# Tuning a minibinder against an eIF3 subunit, step by step

The starting design is a helical minibinder of 83 residues. Its target is a Micrococcaceae protein annotated as the 110 kDa subunit of eukaryotic translation initiation factor 3, and the sequence used may be just one domain.

Target: MTSNVCEECRSVFEPARRSQRFCSTRCANRSRSRRRRGAPATARGTSLSAPHLKAQLQATKRRLESERSSCNRQRAMFQSKLRSQASEIERLAAENSEQRQSINLLQSEVARLKRAQQINVQDLAHIAAWLVSISRAKGIALDVRTLEIMRRRGWDPTRRQAGAPRP

Starting design: MSIAEKFMDFILDNKDKDGEEMREAIEEFMEENGISKEELVKELREYFDDPDVDDDEAFFASALILMLQYADDEDITEFMKFL

Folding the sequences together gives this model.
């Protein structure tokens, strides 16, 4: 891609031909008129005047101060937004952590309930008989708590039950 | 979930296995979880001793302890028939 600089306004433009000197017919006409007068288009009289140069300097200073102030406000706004977003990220991270803990607890409860559903009371009674059989065959003493659970549940084959034969 | 709870779920999920198959499966379980039989028994005892654990689950844990420590293949086959 080629770019030319307009000889009148100094704007960068894409020329229709490589030899194009002006970005528009307006600039071309302005340059032609200025040449006919024999004077540059710019501020010949004003470049000689000290009050005019001082006014231009003051205007430039005010524009620079305005741009700095705008930049400072924009920076302050972005910094405030960044702090707000950081706080929100921390809040969300804490909430996420709490939710993960709650999910873990609920998953454990679901697993426990599924186990309870799968563990049938009759199956445990048969397992109690199995435990007694193993204990006797291998000469193993059952844990006191295991025996207590069996007694509370009526699975202790050594306990006299209401339905036991005889008098 | 604790290792004891995982093991109990594992046993209940393998109800169709006989004692020989179950012994092999238990060895795979221990290898996958990086624990020895002694460590697994210890985890089951801690679960059994927890007062917040339901009596039925505690009882099941105690049966699994004896299965791990003392049961041969025939004993395990009989145990699995009751599940």

Below, residues numbered above 100 belong to the target and all others to the binder. Helix 1 of the binder meets the target around Arg115, and helix 3 reaches Asp143 and Arg145. Helix 4 lays Phe59 against a hydrophobic patch and pairs nearby aspartates with arginines, while helix 5 lies along Trp130.

All structures and effects here are model predictions, untested by experiment. Each step modifies the incumbent, the best design so far, and is compared with it.

## Step 1: Positions 55 and 59

Helix 4 receives tryptophan in place of Asp55 and leucine in place of Phe59. Asp55 forms salt bridges with Arg145 and Arg152 and touches Ile149. Phe59 contacts Ile127, Ala128, Leu131, Thr146, Ile149, Met150 and Trp155.

The pair is disfavored by the calculation and dropped. Trp55 rests against Arg152 without salt bridges, and Leu59 covers less of the patch. Lost charge pairing is a plausible cause, but neither substitution is tested alone.

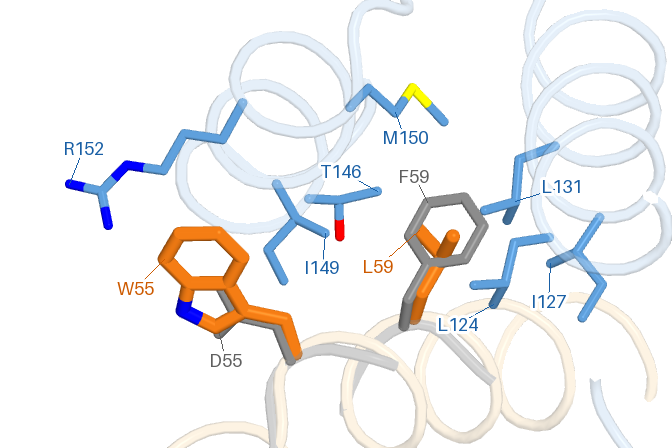
Trp55 and Leu59 near target Ile127, Ile149 and Arg152, with old side chains gray, new ones orange and target residues blue. In every panel, a dashed line is a polar contact in that particular model; the discussion ignores those that don't recur across predictions.

## Step 2: Position 79

Tryptophan goes in place of Phe79, which sits on helix 5 against Ile127 and Trp130.

Predicted affinity decreases, so phenylalanine stays. Trp79 has the same partners, and Tyr70 even gains a backbone hydrogen bond with Lys138. The contacts do not explain the loss, though the larger ring may fit awkwardly.

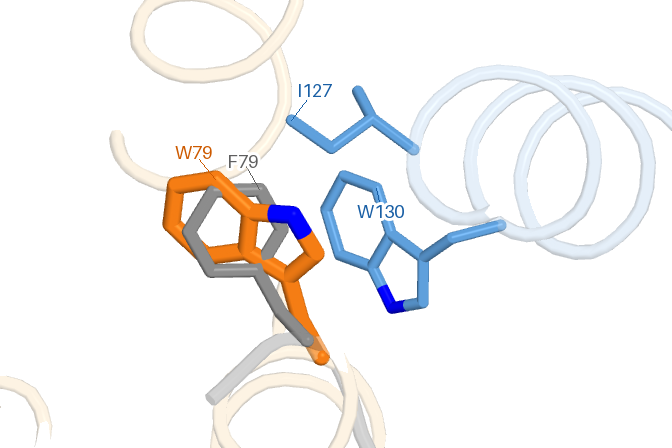
Tryptophan in place of Phe79, beside target Ile127 and Trp130.

## Step 3: Position 75

Helix 5 takes asparagine in place of Asp75, which makes a backbone hydrogen bond with Trp130, a contact with Ile134 and a salt bridge with Lys138.

The substitution is predicted to be neutral and is not kept. Asn75 loses only the salt bridge, and Met67 now reaches Trp130. The charge seems dispensable, perhaps because water already screens it.

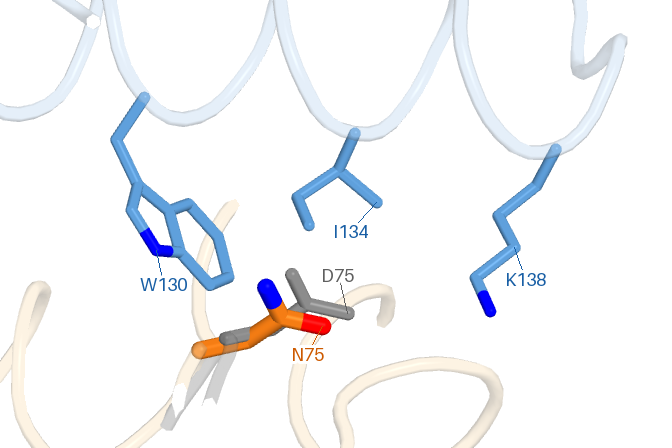
Asparagine in place of Asp75, with target Trp130, Ile134 and Lys138.

## Step 4: Positions 56 and 59

This step combines glutamate in place of Asp56 with leucine in place of Phe59. Asp56, on helix 4, touches Leu124 and pairs with Arg153, close to where Phe59 covers the hydrophobic patch.

Predicted binding is essentially unchanged, and the incumbent stands. The longer Glu56 keeps both partners and adds Ile119, while Leu59 meets Leu124, Thr146 and Ile149. Asp55 trades Arg145 for Arg153. With the acidic residues still paired, the patch apparently accepts a smaller hydrophobic group.

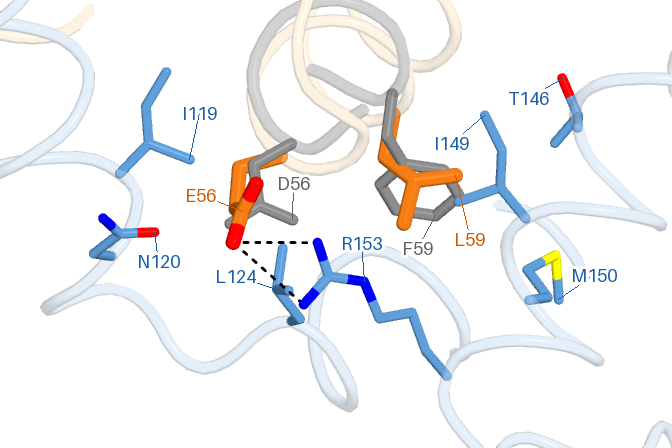
Glu56 and Leu59 among target Ile119, Leu124, Ile149 and Arg153.

## Step 5: Position 59

Glycine in place of Phe59 removes the side chain spanning the patch from Ile127 to Trp155.

This is predicted to destabilize the complex and is discarded. Gly59 only grazes Ile127, Leu131 and Ile149, and Asp55 loses its salt bridge with Arg145. An unfilled hydrophobic space is the likely cost, and glycine also tends to weaken helices.

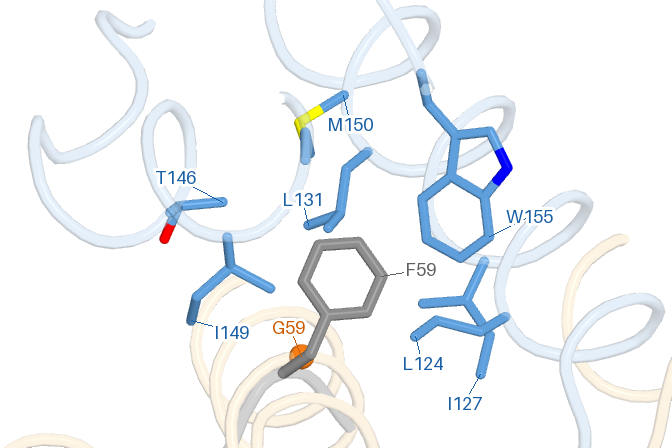
Glycine in place of Phe59, facing target Ile127, Leu131 and Ile149.

## Step 6: Positions 59 and 75

The variant carries tyrosine in place of Phe59, at the hydrophobic patch, and glutamate in place of Asp75, the partner of Trp130, Ile134 and Lys138.

The calculation has no clear preference, so neither is adopted. Tyr59 retains most of the ring's contacts and hydrogen-bonds to the backbone of Leu124 and Ala128. Glu75 keeps the aspartate's interactions. The new bonds may merely repay the cost of taking a hydroxyl out of water.

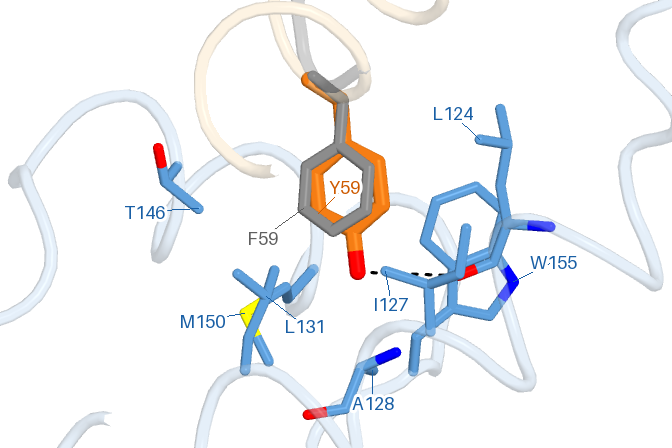
Tyrosine in place of Phe59, with target Leu124, Ala128, Leu131 and Trp155.

## Step 7: Positions 5 and 48

Tyrosine goes in place of Glu5 on helix 1, and tryptophan in place of Phe48 on helix 3. Glu5 forms a salt bridge with Arg115. Phe48 lies against Asp143 and Arg145, with a backbone hydrogen bond to the latter.

Predicted binding is reduced, and the incumbent remains. Tyr5 touches Arg115 but cannot pair with its charge, while Trp48 finds no new partners. Either the missing salt bridge or the added bulk could be responsible.

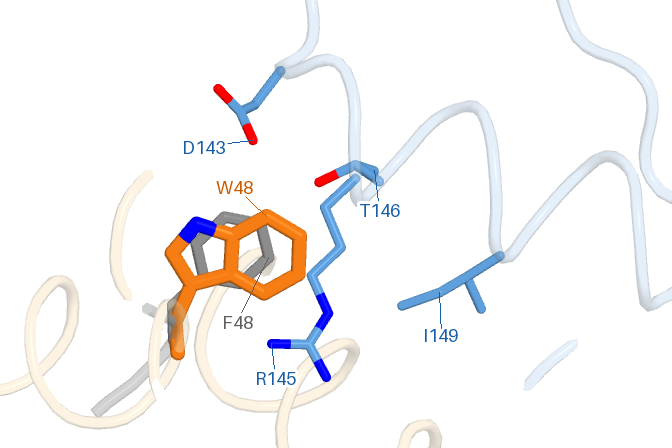
Tryptophan in place of Phe48, near target Asp143 and Arg145.

## Step 8: Position 66

Helix 4 receives alanine in place of Leu66, which contacts Leu131.

Predicted affinity holds about level, and leucine is retained. Ala66 only brushes Trp130 and Leu131, and Ala63 loses touch with Leu131. That this costs so little suggests position 66 bears little of the load.

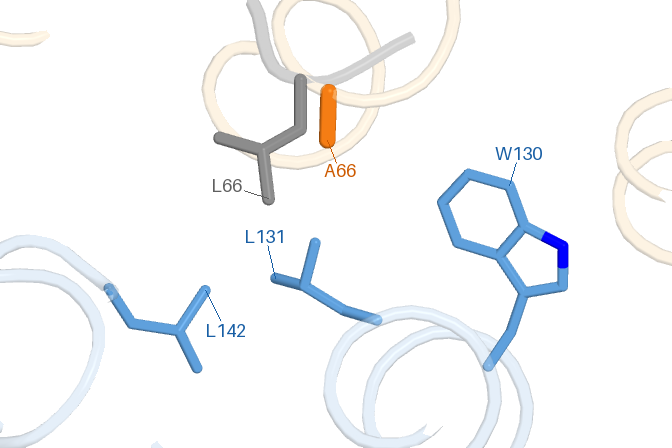
Alanine in place of Leu66, opposite target Trp130 and Leu131.

## Step 9: Positions 57 and 79

Here the substitutions are phenylalanine in place of Glu57, a helix 4 salt-bridge partner of Arg115, and leucine in place of Phe79, which touches Ile127 and Trp130.

Together they are predicted to be neutral and are not carried forward. Phe57 spreads across Arg112, Arg115, Ala116 and Ile119, possibly offsetting the lost salt bridge with surface contact. Leu79 keeps both neighbors, so an aromatic ring seems optional there.

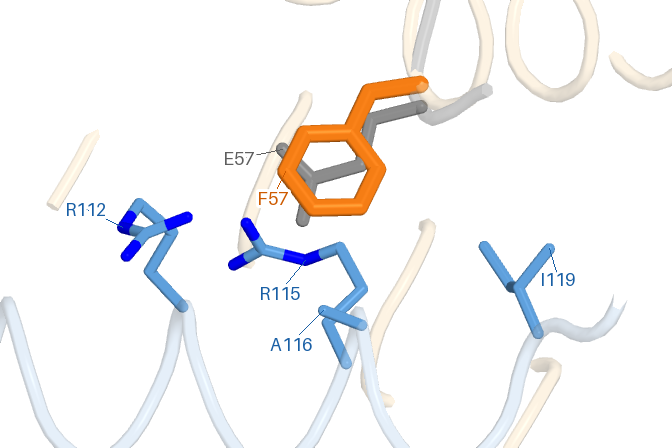
Phenylalanine in place of Glu57, with target Arg112, Arg115, Ala116 and Ile119.

## Step 10: Positions 59 and 79

Arginine in place of Phe59, at the hydrophobic patch, accompanies leucine in place of Phe79, next to Ile127 and Trp130.

The calculation strongly disfavors this variant, and it is dropped. No reliable binding arrangement emerges, so its contacts are unknown. Since Leu79 is tolerated in step 9, suspicion falls on Arg59, which would bury a positive charge in a nonpolar site bordered by target arginines.

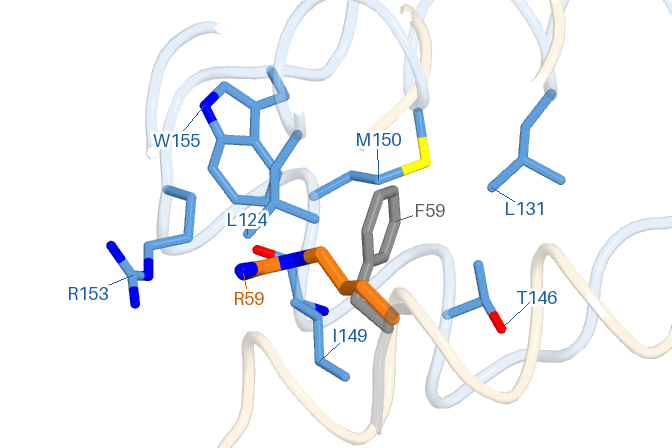
Arginine in place of Phe59, laid onto the incumbent's pose near target Leu131, Ile149 and Arg153.

## Step 11: Positions 63 and 82

Helix 4 takes glutamate in place of Ala63, which touches Leu131. Helix 5 takes leucine in place of Phe82, which rests on His126 and Trp130.

The combination is predicted to be severely deleterious and is set aside. The model cannot place the binder with confidence. Forcing a larger, charged group against Leu131 is a plausible cause, although losing the ring at 82 may contribute.

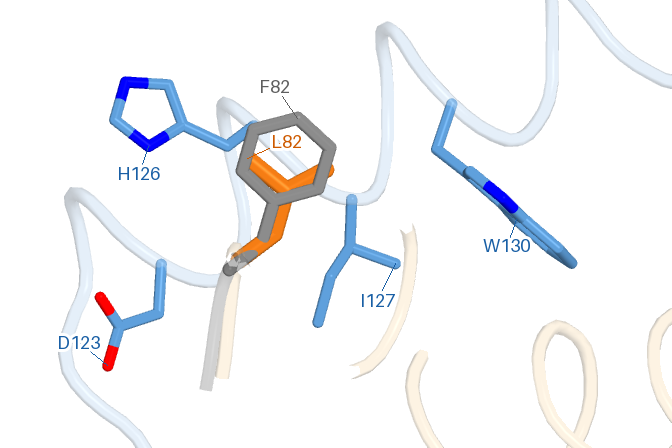
Leucine in place of Phe82, laid onto the incumbent's pose beside target His126 and Trp130.

## Step 12: Positions 9 and 83

Glutamine goes in place of Asp9, which pairs with Arg115 from helix 1. Methionine goes in place of the terminal Leu83, in faint contact with Asp123 and Ile127.

Predicted binding is about the same, leaving the incumbent in place. Gln9 gives up the salt bridge and hydrogen-bonds to Gln118, while Met83 finds no lasting partner. One polar interaction may simply substitute for another.

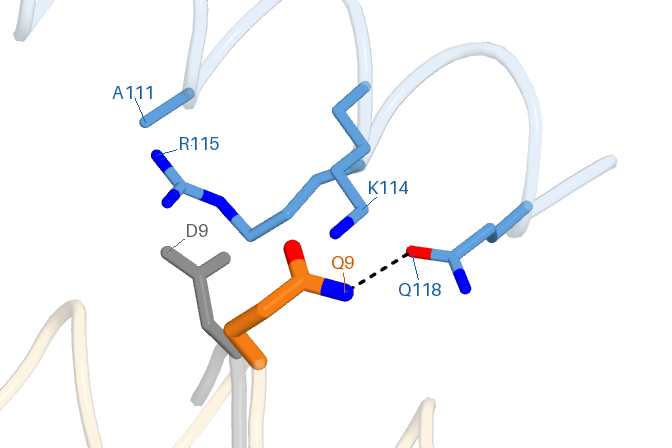
Glutamine in place of Asp9, near target Arg115 and Gln118.

## Step 13: Positions 8 and 82

This variant has arginine in place of Met8, which lies against Arg115 from helix 1, and tryptophan in place of Phe82, the neighbor of His126 and Trp130.

The predicted effect is neutral, and neither is kept. Arg8 brings a like charge near Arg115, Glu5 and Leu12 no longer pack against that residue, and Trp82 retains only His126. The contacts look poorer and do not explain this tolerance.

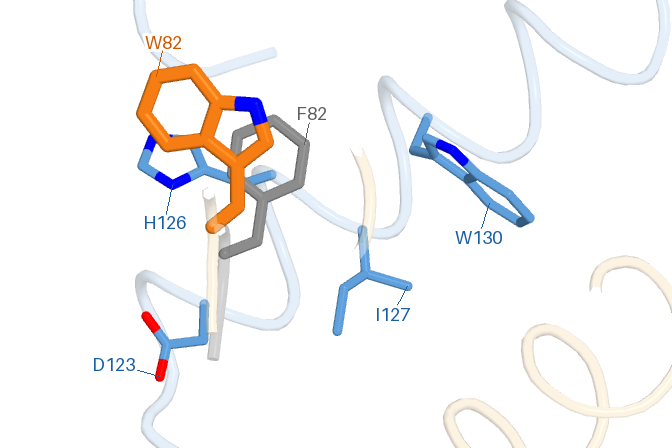
Tryptophan in place of Phe82, with target His126 and Trp130.

## Step 14: Position 9

Helix 1 receives asparagine in place of Asp9, the residue salt-bridged to Arg115.

Predicted affinity increases, and this design becomes the incumbent. Asn9 hydrogen-bonds to Arg115 and nestles against it and Ala111. Glu5 gains a hydrogen bond with Ser108, and Asp13 pairs with Lys114. With Glu5 and Glu57 already serving Arg115, a short neutral amide may seat the helix better than another acid. The longer glutamine of step 12 bonds to Gln118 instead.

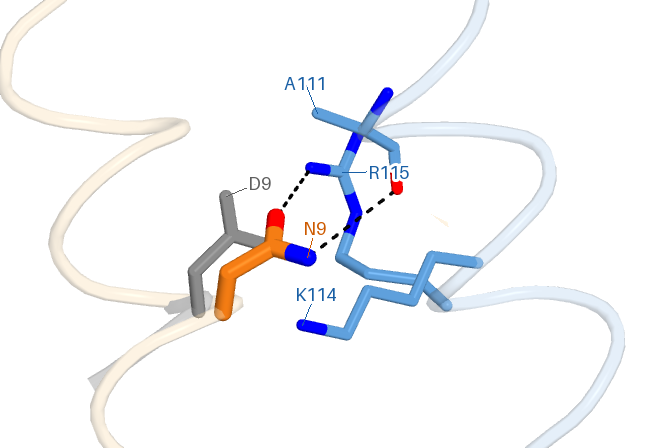
Asparagine in place of Asp9, beside target Ala111, Lys114 and Arg115.

## Step 15: Positions 59 and 77

Leucine in place of Phe59 is paired with glutamate in place of Thr77. In the incumbent, Phe59 covers the hydrophobic patch, including Leu124, while Thr77 on helix 5 has no persistent target contact.

The pair is favored by the calculation, and both join Asn9 in the new incumbent. Leu59 touches Leu124, Ile127 and Leu131, and Ala63 and Leu66 now reach Trp130. The Asp13–Lys114 and Asp55–Arg145 salt bridges disappear.

Helix 4 may settle differently around the smaller side chain. Glu77 finds no steady partner but could support its helix or complement the target's positive charge. Neither earns sole credit, particularly as Leu59 brings no gain in steps 1 and 4.

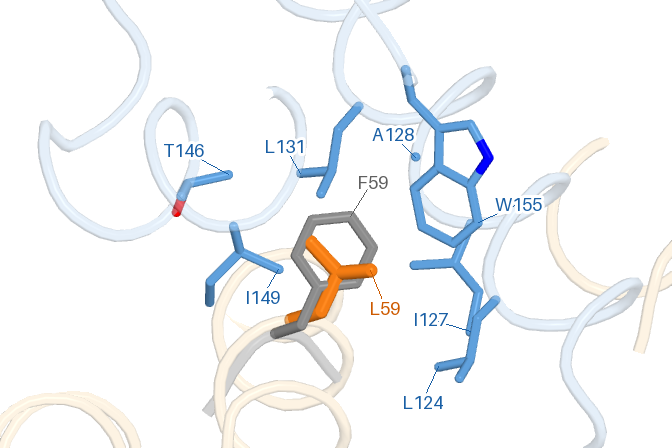
Leucine in place of Phe59, against target Leu124, Ile127 and Leu131.

## Step 16: Positions 15 and 59

Glutamine goes in place of Lys15, a loop residue that skims Gln118, and tryptophan in place of Leu59, which contacts Leu124, Ile127 and Leu131.

These are predicted to destabilize the complex greatly, so the incumbent stays. Gln15 remains marginal. Trp59 reaches across the patch and hydrogen-bonds to the Leu124 backbone, while Leu83 loses Ile127. These contacts do not account for so large a drop. Tryptophan may strain a site that accepts phenylalanine and tyrosine, though its effect is not isolated.

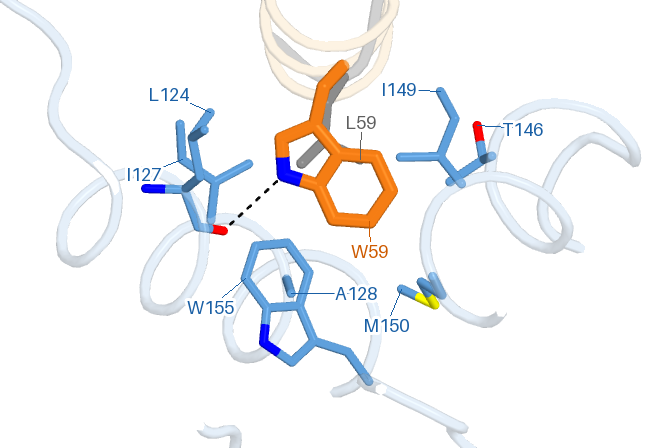
Tryptophan in place of Leu59, among target Leu124, Ile127, Met150 and Trp155.

## Step 17: Position 66

Isoleucine goes in place of Leu66, which now touches Trp130, Leu131 and Ile134 from helix 4.

Predicted affinity shows no clear change, and leucine stays. Ile66 adds Ile140, while Leu59 loses Leu131. As with alanine in step 8, this position seems forgiving.

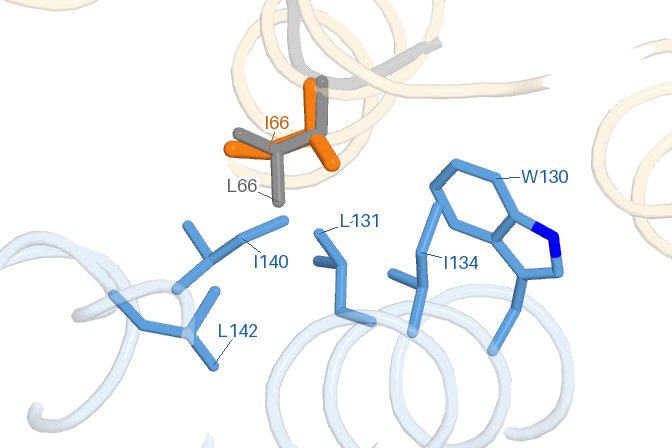
Isoleucine in place of Leu66, with target Trp130, Leu131, Ile134 and Ile140.

## The resulting design

The best design comes from step 15, with asparagine in place of Asp9, leucine in place of Phe59 and glutamate in place of Thr77. Its predicted binding is improved over the start, and its interface is modelled with confidence.

Final design: MSIAEKFMNFILDNKDKDGEEMREAIEEFMEENGISKEELVKELREYFDDPDVDDDEALFASALILMLQYADDEDIEEFMKFL

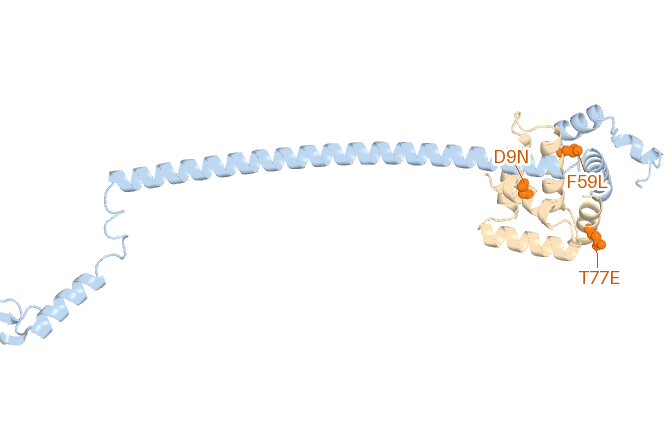
The whole final complex, with the target pale blue, the binder pale orange and side chains that differ from the start as orange spheres.

## What this target wants from a binder

The predictions favor a hydrophobic center on helices 4 and 5. Position 59 suits a medium-sized, largely nonpolar side chain: leucine in the best design, with phenylalanine and tyrosine also accommodated. Glycine is disfavored there, and arginine and tryptophan each occur in strongly disfavored pairs. Position 63 is safest as alanine. At 79, phenylalanine or leucine fares better than tryptophan against Ile127 and Trp130, while 66 accepts alanine, leucine or isoleucine.

Around this center, the favored designs keep acids at 5, 55 and 56, facing Arg115, Arg152 and Arg153, and phenylalanine at 48, beside Arg145. Salt bridges at 57 and 75 appear replaceable, and position 9 does better with asparagine than aspartate. Glutamate at 77 is supported only together with Leu59.

Overall, the calculations argue against burying charge in the hydrophobic center, hollowing it out, or adding bulk merely to touch more of the target.